The binder covers a patch of 3-oxoadipate enol-lactonase 2 where charged helical residues lie beside a proline-containing loop and a β-strand. It is a nanobody, whose loops CDR1, CDR2 and CDR3 rise from a supporting framework. Every structure and outcome here is computed, and none has been confirmed by experiment.

Target sequence: MTTSMSAYRIGQGPALLLLHGIGSSRTGWDHQISRLKNSFTCIAPDLPGYGDSPDPAEPGLGAIVRGLAAVLDGRSAHVIGVSFGALAALAIARTYPSLVKSLVLADATLGKARERDSDRERWLMHRRALAGNLASRSLERAGEIAAPGAPVGVIEEIAAHMRRARPAGYLAVAQAIFETDAVPWLDRIVQPALIICGDQDSVTGLGVSEALAKHLPRAKLVEVAGAGHAPHIERPDRFAHAVQEFLNELSRTDGAAVTAD

Starting nanobody: QVQLQESGGGLVQAGGSLRLSCAASGTIFSIYKMGWYRQAPGKERELVASITDDGSTDYADSVKGRFTISRDNAKNTVYLQMNSLKPEDTAVYYCAVTVRLGGGTRIWESYWGQGTQVTVSS

Backbone model:
């Protein structure tokens, strides 16, 4: 069963699939779309239960991944994800490898299934509390996402994207994170990957990004100075530049029919 | 910059054996993981075997019991011993390494060889 998702489709050229995290929506990509649409077709869906997409009809990461594959409609893409969006990108690459040309994995989570039960349960309880109070707590949560000292306008923007989440969607993504362990997938995800992490990210932190870089067989890690958990919003020029450099390098090598060197 | 030198591919009859090797050189602080991947005509590239710096290994189900990965850390070299070869093992085999450049950075980079053809005739 395929969940229908509403999506931006803006620009021309090779496809970029842009995947938002648990506390955001497709509008979180607006800064990147403005910078990339002249060179790429930017496809940014609202996940089920977010923004203009209907609430989830089916639980689980598998349902989200099938819906994202349907958004691509047979087209292959470079997949760019932040936080949960990075976990979804890994899941698409695992499940539909021919649809994924490359990965950009920003401030990623690998899921929580291998953490201690008490830590996981406390995290899930916190997410359940947030889901019922997204509007009233969005500014506080946005402040936790952004780097310390982030401008108030950045915090307000992050909060506005978060308010497009509905409780059903937010909880479905939280449950998917809670249940997932992506570490065993990584040796088998052979697509080239750019890993991005804000150096002030206190939500998922540099350690997860280092684990990605060590495990993925074709990966490079880049830090974004002064950014927290949302470098695509907090340092939009630096983020876009890193993505453009990575994709330009790939286009020079992918046309030769062989990888490496 | 890291350079990879692969060797050991070729043509072999079913049931035979080959040993692949790949040596990494250049400016390398540490090598975390070394491995072999393969790509058959018309198929996606897949993991064959990998080995981490502490000796932990991972194998594709299709090669377990027939292939053995090992590494020589003094030579920065990974080996793949391939026994009981089948026509289905025919593919281009790629060496892949994950290295850390410089001792004070957290930057991990991966490098791939150009591949070596393995052809198993029936």
């Amino acid at each position: 069963m395929t969940t229908s998702m509403s999506a931006y489709r803006i620009g021309q050229g090779p496809a970029l699939l842009l995947l938002h995290g648990i506390g955001s929506s497709r509008t979180g990509w607006d800064h990147q779309i403005s910078r990339l649409k002249n060179s790429f077709t930017c496809i940014a869906p609202d996940l089920p239960g977010y923004g203009d997409s209907p609430d989830p009809a089916e639980p689980g990461l598998g349902a989200i991944v099938r819906g994202l594959a349907a958004v691509l409609d047979g087209r292959s893409a470079h997949v760019i994800g932040v936080s949960f969006g990075a976990l979804a990108a890994l899941a698409i690459a695992r499940t539909y490898p021919s649809l994924v040309k490359s990965l950009v994995l920003a401030d990623a989570t690998l899921g929580k299934a291998r953490e201690r039960d008490s830590d996981r349960e406390r995290w899930l309880m916190h997410r359940r509390a947030l889901a019922g109070n997204l509007a009233s707590r969005s500014l506080e949560r946005a402040g936790e996402i952004a780097a310390p000292g982030a401008p108030v306008g950045v915090i307000e923007e992050i909060a506005a994207h978060m308010r497009r989440a509905r409780p059903a969607g937010y909880l479905a993504v939280a449950q998917a994170i809670f249940e997932t362990d992506a570490v065993p997938w990584l040796d088998r995800i052979v697509q080239p990957a750019l890993i991005i992490c804000g150096d002030q990210d206190s939500v998922t932190g540099l350690g997860v990004s280092e684990a990605l870089a060590k495990h993925l067989p074709r990966a490079k890690l880049v830090e974004v100075a002064g950014a927290g958990h949302a470098p695509h919003i907090e340092r939009p020029d630096r983020f876009a530049h890193a993505v453009q450099e990575f994709l330009n390098e790939l286009s020079r090598t992918d046309g030769a029919a062989v990888t490496a060197d | 910059q890291v350079q990879l030198q692969e060797s050991g591919g070729g043509l072999v009859q079913a049931g035979g054996s080959l040993r692949l090797s790949c040596a990494a050189s250049g400016t390398i602080f540490s090598i975390y993981k070394m491995g072999w991947y393969r790509q058959a005509p018309g198929k996606e590239r897949e993991l064959v075997a990998s080995i981490t710096d502490d000796g932990s290994t991972d194998y594709a189900d299709s090669v377990k019991g027939r292939f053995t990965i090992s590494r020589d850390n003094a030579k920065n070299t990974v080996y793949l011993q391939m026994n009981s070869l089948k026509p289905e093992d025919t593919a281009v085999y790629y060496c892949a390494v994950t290295v850390r450049l410089g001792g004070g950075t957290r930057i991990w980079e991966s490098y791939w060889g150009q591949g070596t053809q393995v052809t198993v005739s029936s």

Numbering runs sequentially along each chain, without an antibody scheme. Residues named below with numbers above 122 are the target's, and the rest are the binder's. Each step mutates the parent, the best design so far.

What does F29S+K33R+W108Y do? In CDR1, F29 has no steady target contact, while K33 forms a salt bridge with D187 and contacts H215. In CDR3, W108 hydrogen-bonds to E210 and lies against A213 and K214.

The calculation favors this step, and it becomes the parent. R33 hydrogen-bonds to the backbone of K214 and H215, Y108 rests on K214, and S29 stays out of contact. Arginine's several donors may suit the carbonyls at this helix end, though no mutation can be credited alone.

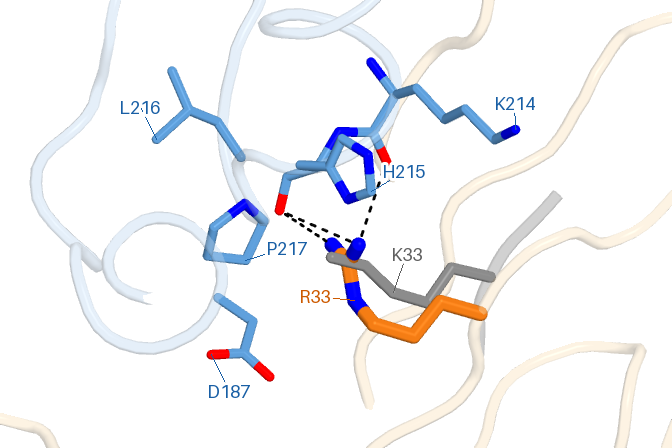
K33R near D187, K214 and H215, with the old side chain gray, the new one orange and target residues blue. Dashes in these pictures mark polar contacts in a single prediction; the description keeps to bonds found in a majority of the models.

How does R33H+S50L+Y108R fare, given that R33 bonds to the helix backbone, S50 in CDR2 hydrogen-bonds to D187, and Y108 touches K214?

It is strongly disfavored, and the binder cannot be placed with confidence. Histidine may lack arginine's reach, leucine cannot replace serine's hydrogen bond, and R108 would bring positive charge toward K214.

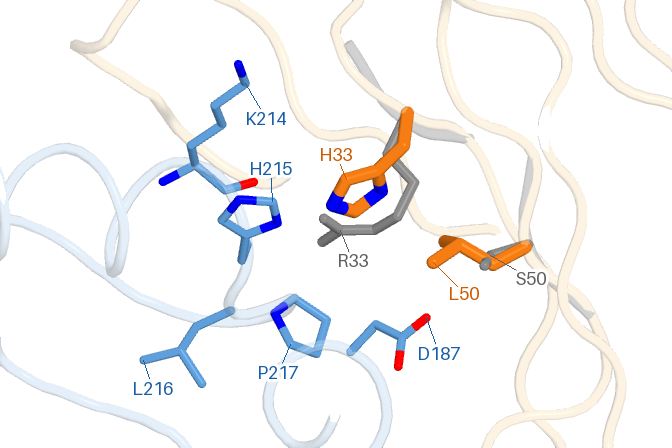
R33H and S50L near D187 and H215, with the variant laid onto the parent's pose.

Y32 in CDR1 leans on K214 and H215, and I107 in CDR3 on E210 and L221. What follows from Y32K+I107P?

The pair is expected to hurt greatly, and no reliable complex emerges. Proline restricts the backbone and removes its amide hydrogen, which could distort CDR3, but this step does not separate the mutations.

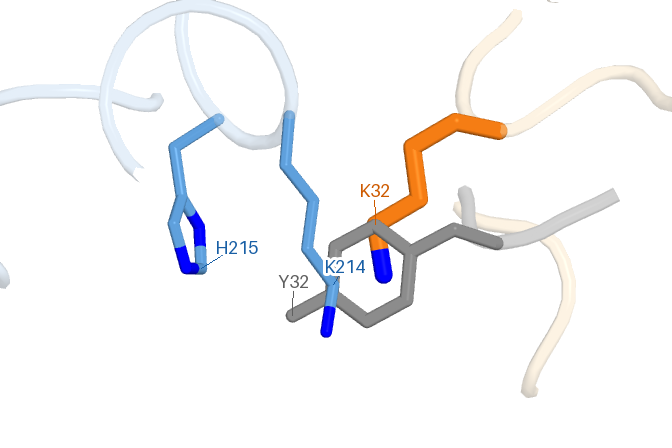
Y32K beside K214 and H215.

What about S50G+Y59A+S110A? S50 bonds to D187, the backbone of Y59 in CDR2 to R188, and S110 in CDR3 to the backbone of P217 and A219.

The calculation heavily disfavors it, leaving the binding mode uncertain. Removing both serine hydroxyls plausibly costs hydrogen bonds in separate parts of the site.

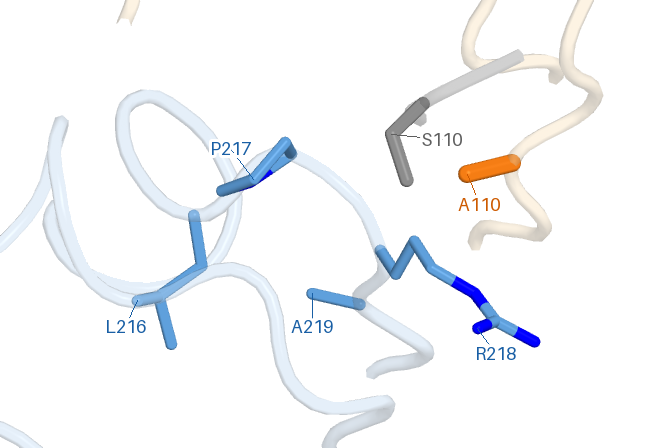
S110A beside P217, R218 and A219.

Does Y59Q+R106K+S110E help or hurt? Y59 and S110 make the bonds just described, while R106 in CDR3 only grazes E210.

It is expected to hurt badly, with no dependable placement. Glutamate may be the problem, since it is longer than serine and cannot donate a hydrogen bond to backbone carbonyls.

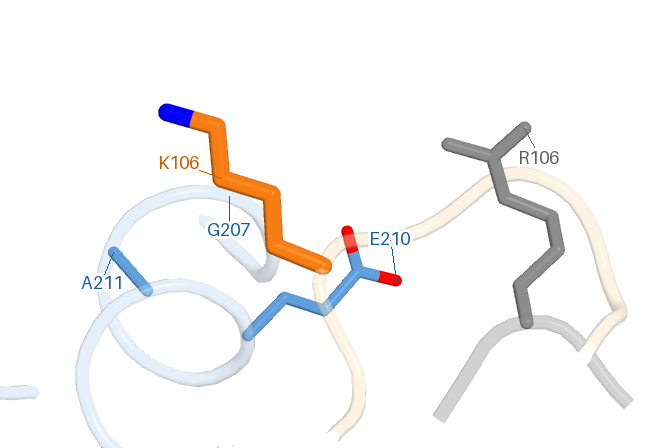
R106K near G207, E210 and A211, with the variant overlaid on the parent's pose.

With S50 bonded to D187 and I107 resting against E210 and L221, what comes of S50I+I107K?

The calculation is about neutral, so the parent stays. I50 sits against D187, K107 forms a salt bridge with E223, Y108 gains contact with A213, and Y32 loses H215. Gains may offset losses, and the S50 hydroxyl appears dispensable in this combination.

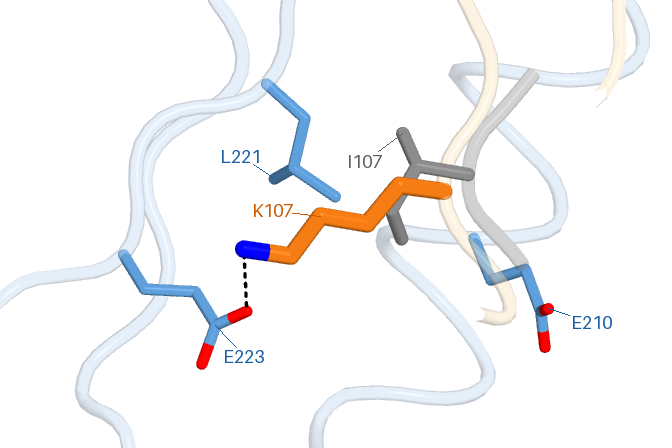
I107K among E210, L221 and E223.

What happens when Y32R alone replaces the ring lying against K214 and H215?

This mutation is expected to help and is carried forward. R32 itself only brushes K214, but R33 and T52 now press against that lysine and D53 forms a salt bridge with it, while I107 loses E210. The benefit seems indirect: removing the ring may let neighboring residues close around K214.

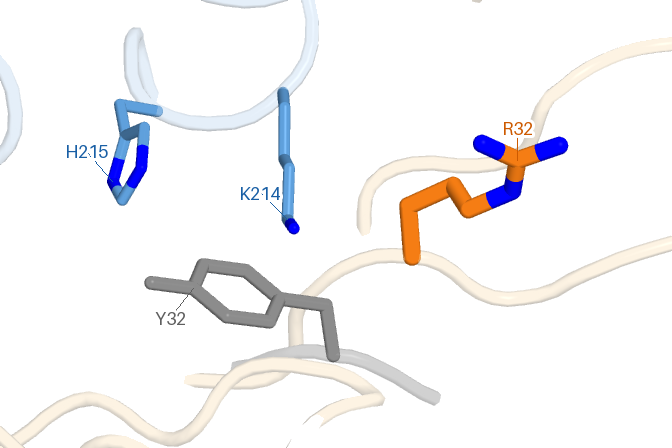
Y32R next to K214 and H215.

In this parent, Y108 contacts E210, A213, K214 and L221, and pairs backbone to backbone with L221. Its neighbor E109 touches K220, and Y59 still bonds to R188. How does Y59R+Y108Q+E109W compare?

It is strongly disfavored and yields no trustworthy arrangement. Glutamine probably cannot replace the ring's broad packing between helix and strand, and the other mutations make the binder more positive near R188 and K220.

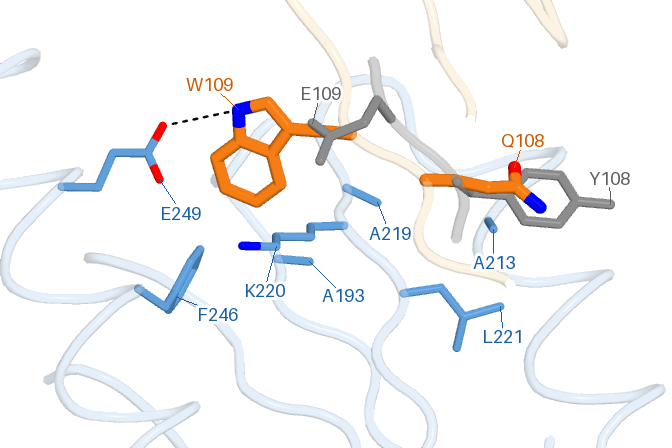
Y108Q and E109W near A213, K220 and L221.

What is the effect of T105S+Y108W+E109Q, all in CDR3? T105 has no lasting contact, Y108 spans helix and strand, and E109 meets K220.

The step is expected to hurt severely, and the complex is left unresolved. Tryptophan was accommodated at 108 in the starting design, so size alone is a weak explanation. It may fit this parent less well, or the charge of E109 may matter.

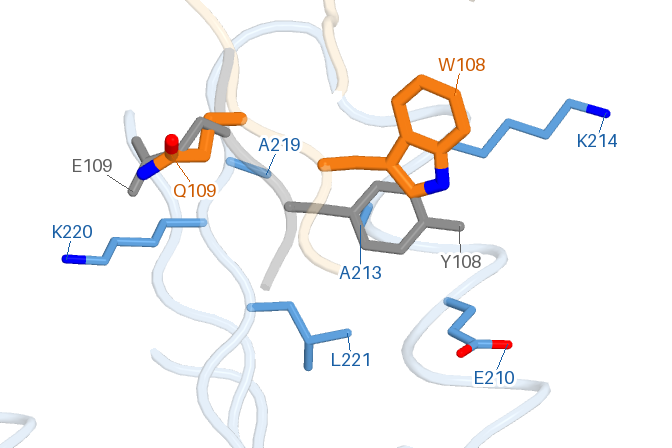
Y108W and E109Q near E210, K214, K220 and L221.

In CDR2, T52 lies against K214 and D53 pairs with its charge. Where does T52I+D53F lead?

The calculation disfavors it by a wide margin and finds no convincing pose. Hydrophobic replacements would remove the salt bridge and probably give the lysine's charged tip poorer surroundings.

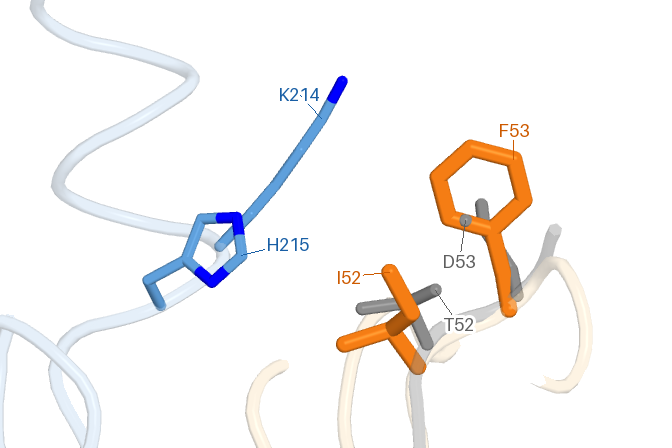
T52I and D53F beside K214 and H215.

How does D58N+I107V turn out? D58 in CDR2 forms a salt bridge with R188 but sits near the like-charged D187, and I107 touches L221.

It is expected to hurt considerably, with the binder's position uncertain. Losing the attraction to R188 may outweigh any relief near D187, and the shorter valine may cover L221 less well.

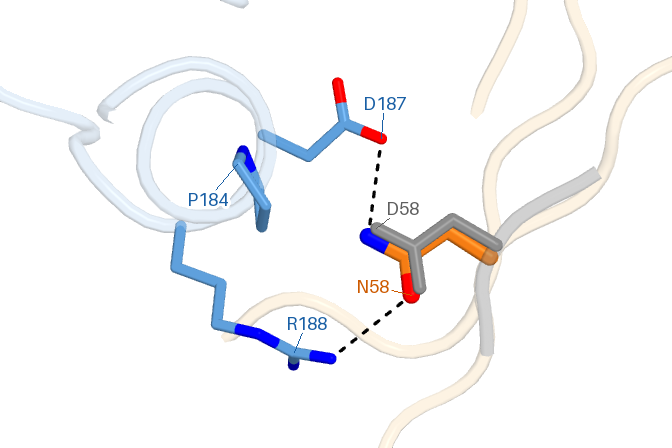
D58N near P184, D187 and R188.

R33 now forms a salt bridge with D187 and lies along K214 and H215, while Y108 spans helix and strand. What does restoring the starting residues with R33K+Y108W do?

It is strongly disfavored, and no clear binding mode remains. Both residues made contacts in the starting design, so contacts alone do not explain so large a drop. Their fit may depend on the mutations since made at 29 and 32.

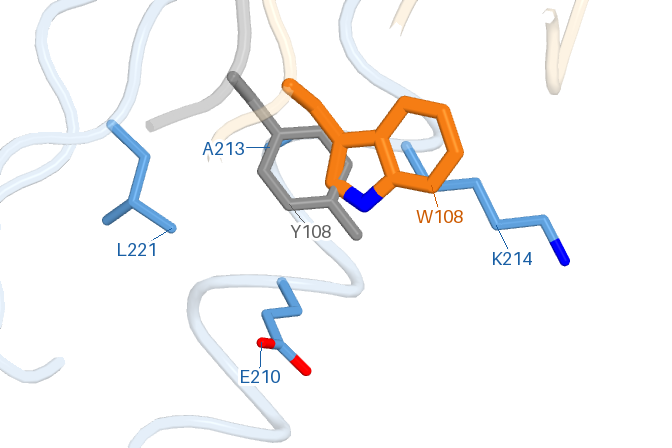
Y108W among E210, A213, K214 and L221.

What of R106L+E109Y+S110N? R106 skims L221, E109 touches K220, and S110 sits against R218 while bonding to the backbone of P217 and A219.

The calculation sharply disfavors the combination and cannot settle on a pose. Asparagine may be too large for serine's place against the loop, and tyrosine removes a negative charge near K220.

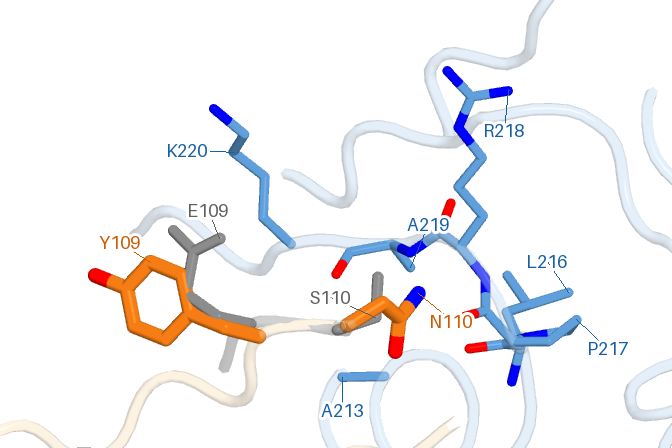
S110N and E109Y near P217, A219 and K220, with the variant set onto the parent's pose.

How is R33P+Y59I+Y108N judged, when R33 pairs with D187, Y59 bonds to R188, and Y108 lies between K214 and L221?

It is expected to do substantial harm, and the predicted placement is unreliable. Losing both the salt bridge and the aromatic packing is a plausible cause, and proline may also bend CDR1.

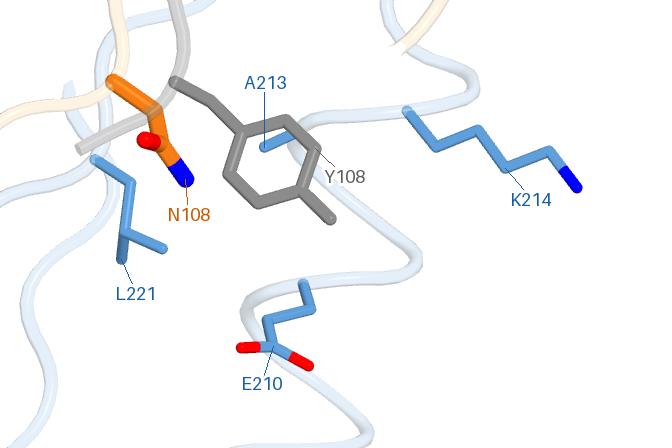
Y108N among E210, A213, K214 and L221.

R100 in CDR3 forms a salt bridge with E210, and S110 bonds to the backbone of P217 and A219. What results from R100N+S110W?

This step is heavily disfavored, with no credible complex. Asparagine gives up the charge pair, and tryptophan probably crowds the target's loop. Either could account for the result.

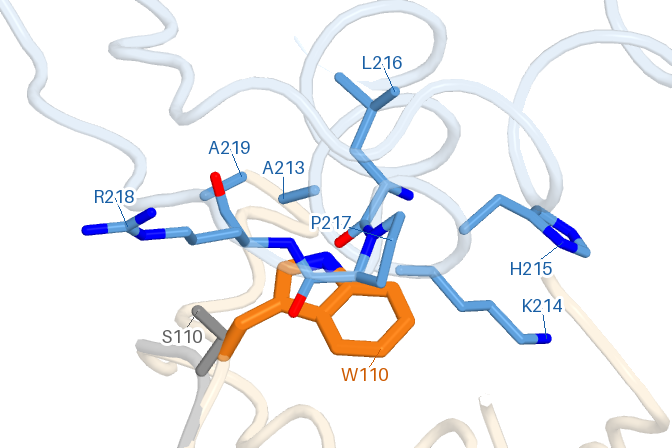
S110W near P217, R218 and A219, with the variant superimposed on the parent's pose.

What does R32K+R106L bring, where R32 makes only glancing contact with K214, as R106 does with L221?

The calculation favors it, and it becomes the parent. K32 now rests against K214, and L106 against K220. Both may use the hydrocarbon stems of the target's lysines as packing surfaces, though their separate shares are unknown. Each appeared earlier in a disfavored combination, which suggests that the accompanying mutations, or a different parent, caused those losses.

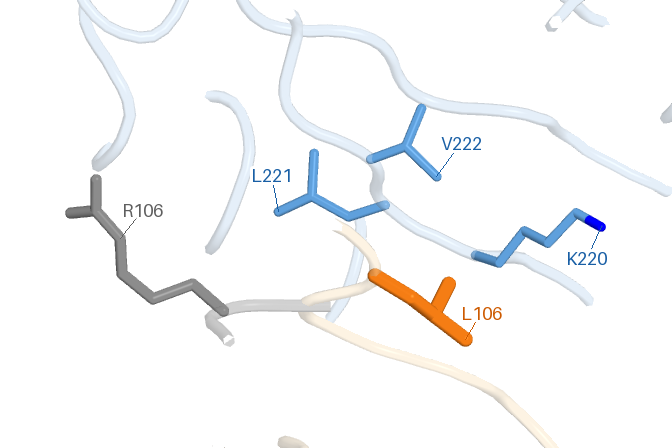
R106L near K220, L221 and V222, with the old binder laid onto the new pose.

This design is the best overall. It carries F29S+Y32K+K33R+R106L+W108Y, is strongly favored over the start, and has a confidently predicted interface.

Final sequence: QVQLQESGGGLVQAGGSLRLSCAASGTISSIKRMGWYRQAPGKERELVASITDDGSTDYADSVKGRFTISRDNAKNTVYLQMNSLKPEDTAVYYCAVTVRLGGGTLIYESYWGQGTQVTVSS

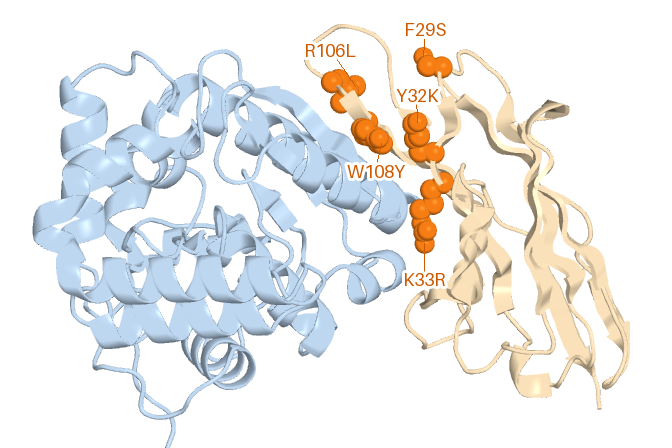
The whole final complex, with the target pale blue, the binder pale orange and side chains that differ from the start as orange spheres.

The predictions favor a binder that meets the target's helical charges with opposite ones: R33 for D187, D58 for R188, D53 for K214 and R100 for E210. They also favor surrounding K214 with K32, R33, T52, T98 and a tyrosine at 108 that reaches across to L221.

Along the target's strand, the favored CDR3 pairs its backbone with A219, L221 and E223, sets leucine at 106 against K220, and keeps a small hydrogen-bond donor, serine, at 110. Framework residues Y37 and W112 cover P217, though neither was varied.

Positions 50 and 107 tolerate isoleucine and lysine together. The predictions disfavor combinations that put proline in the contacting loops, replace S110 or Y108, or remove the acidic side chains at 53, 58 or 109. Because those mutations came in groups, each warning about a single position remains an inference.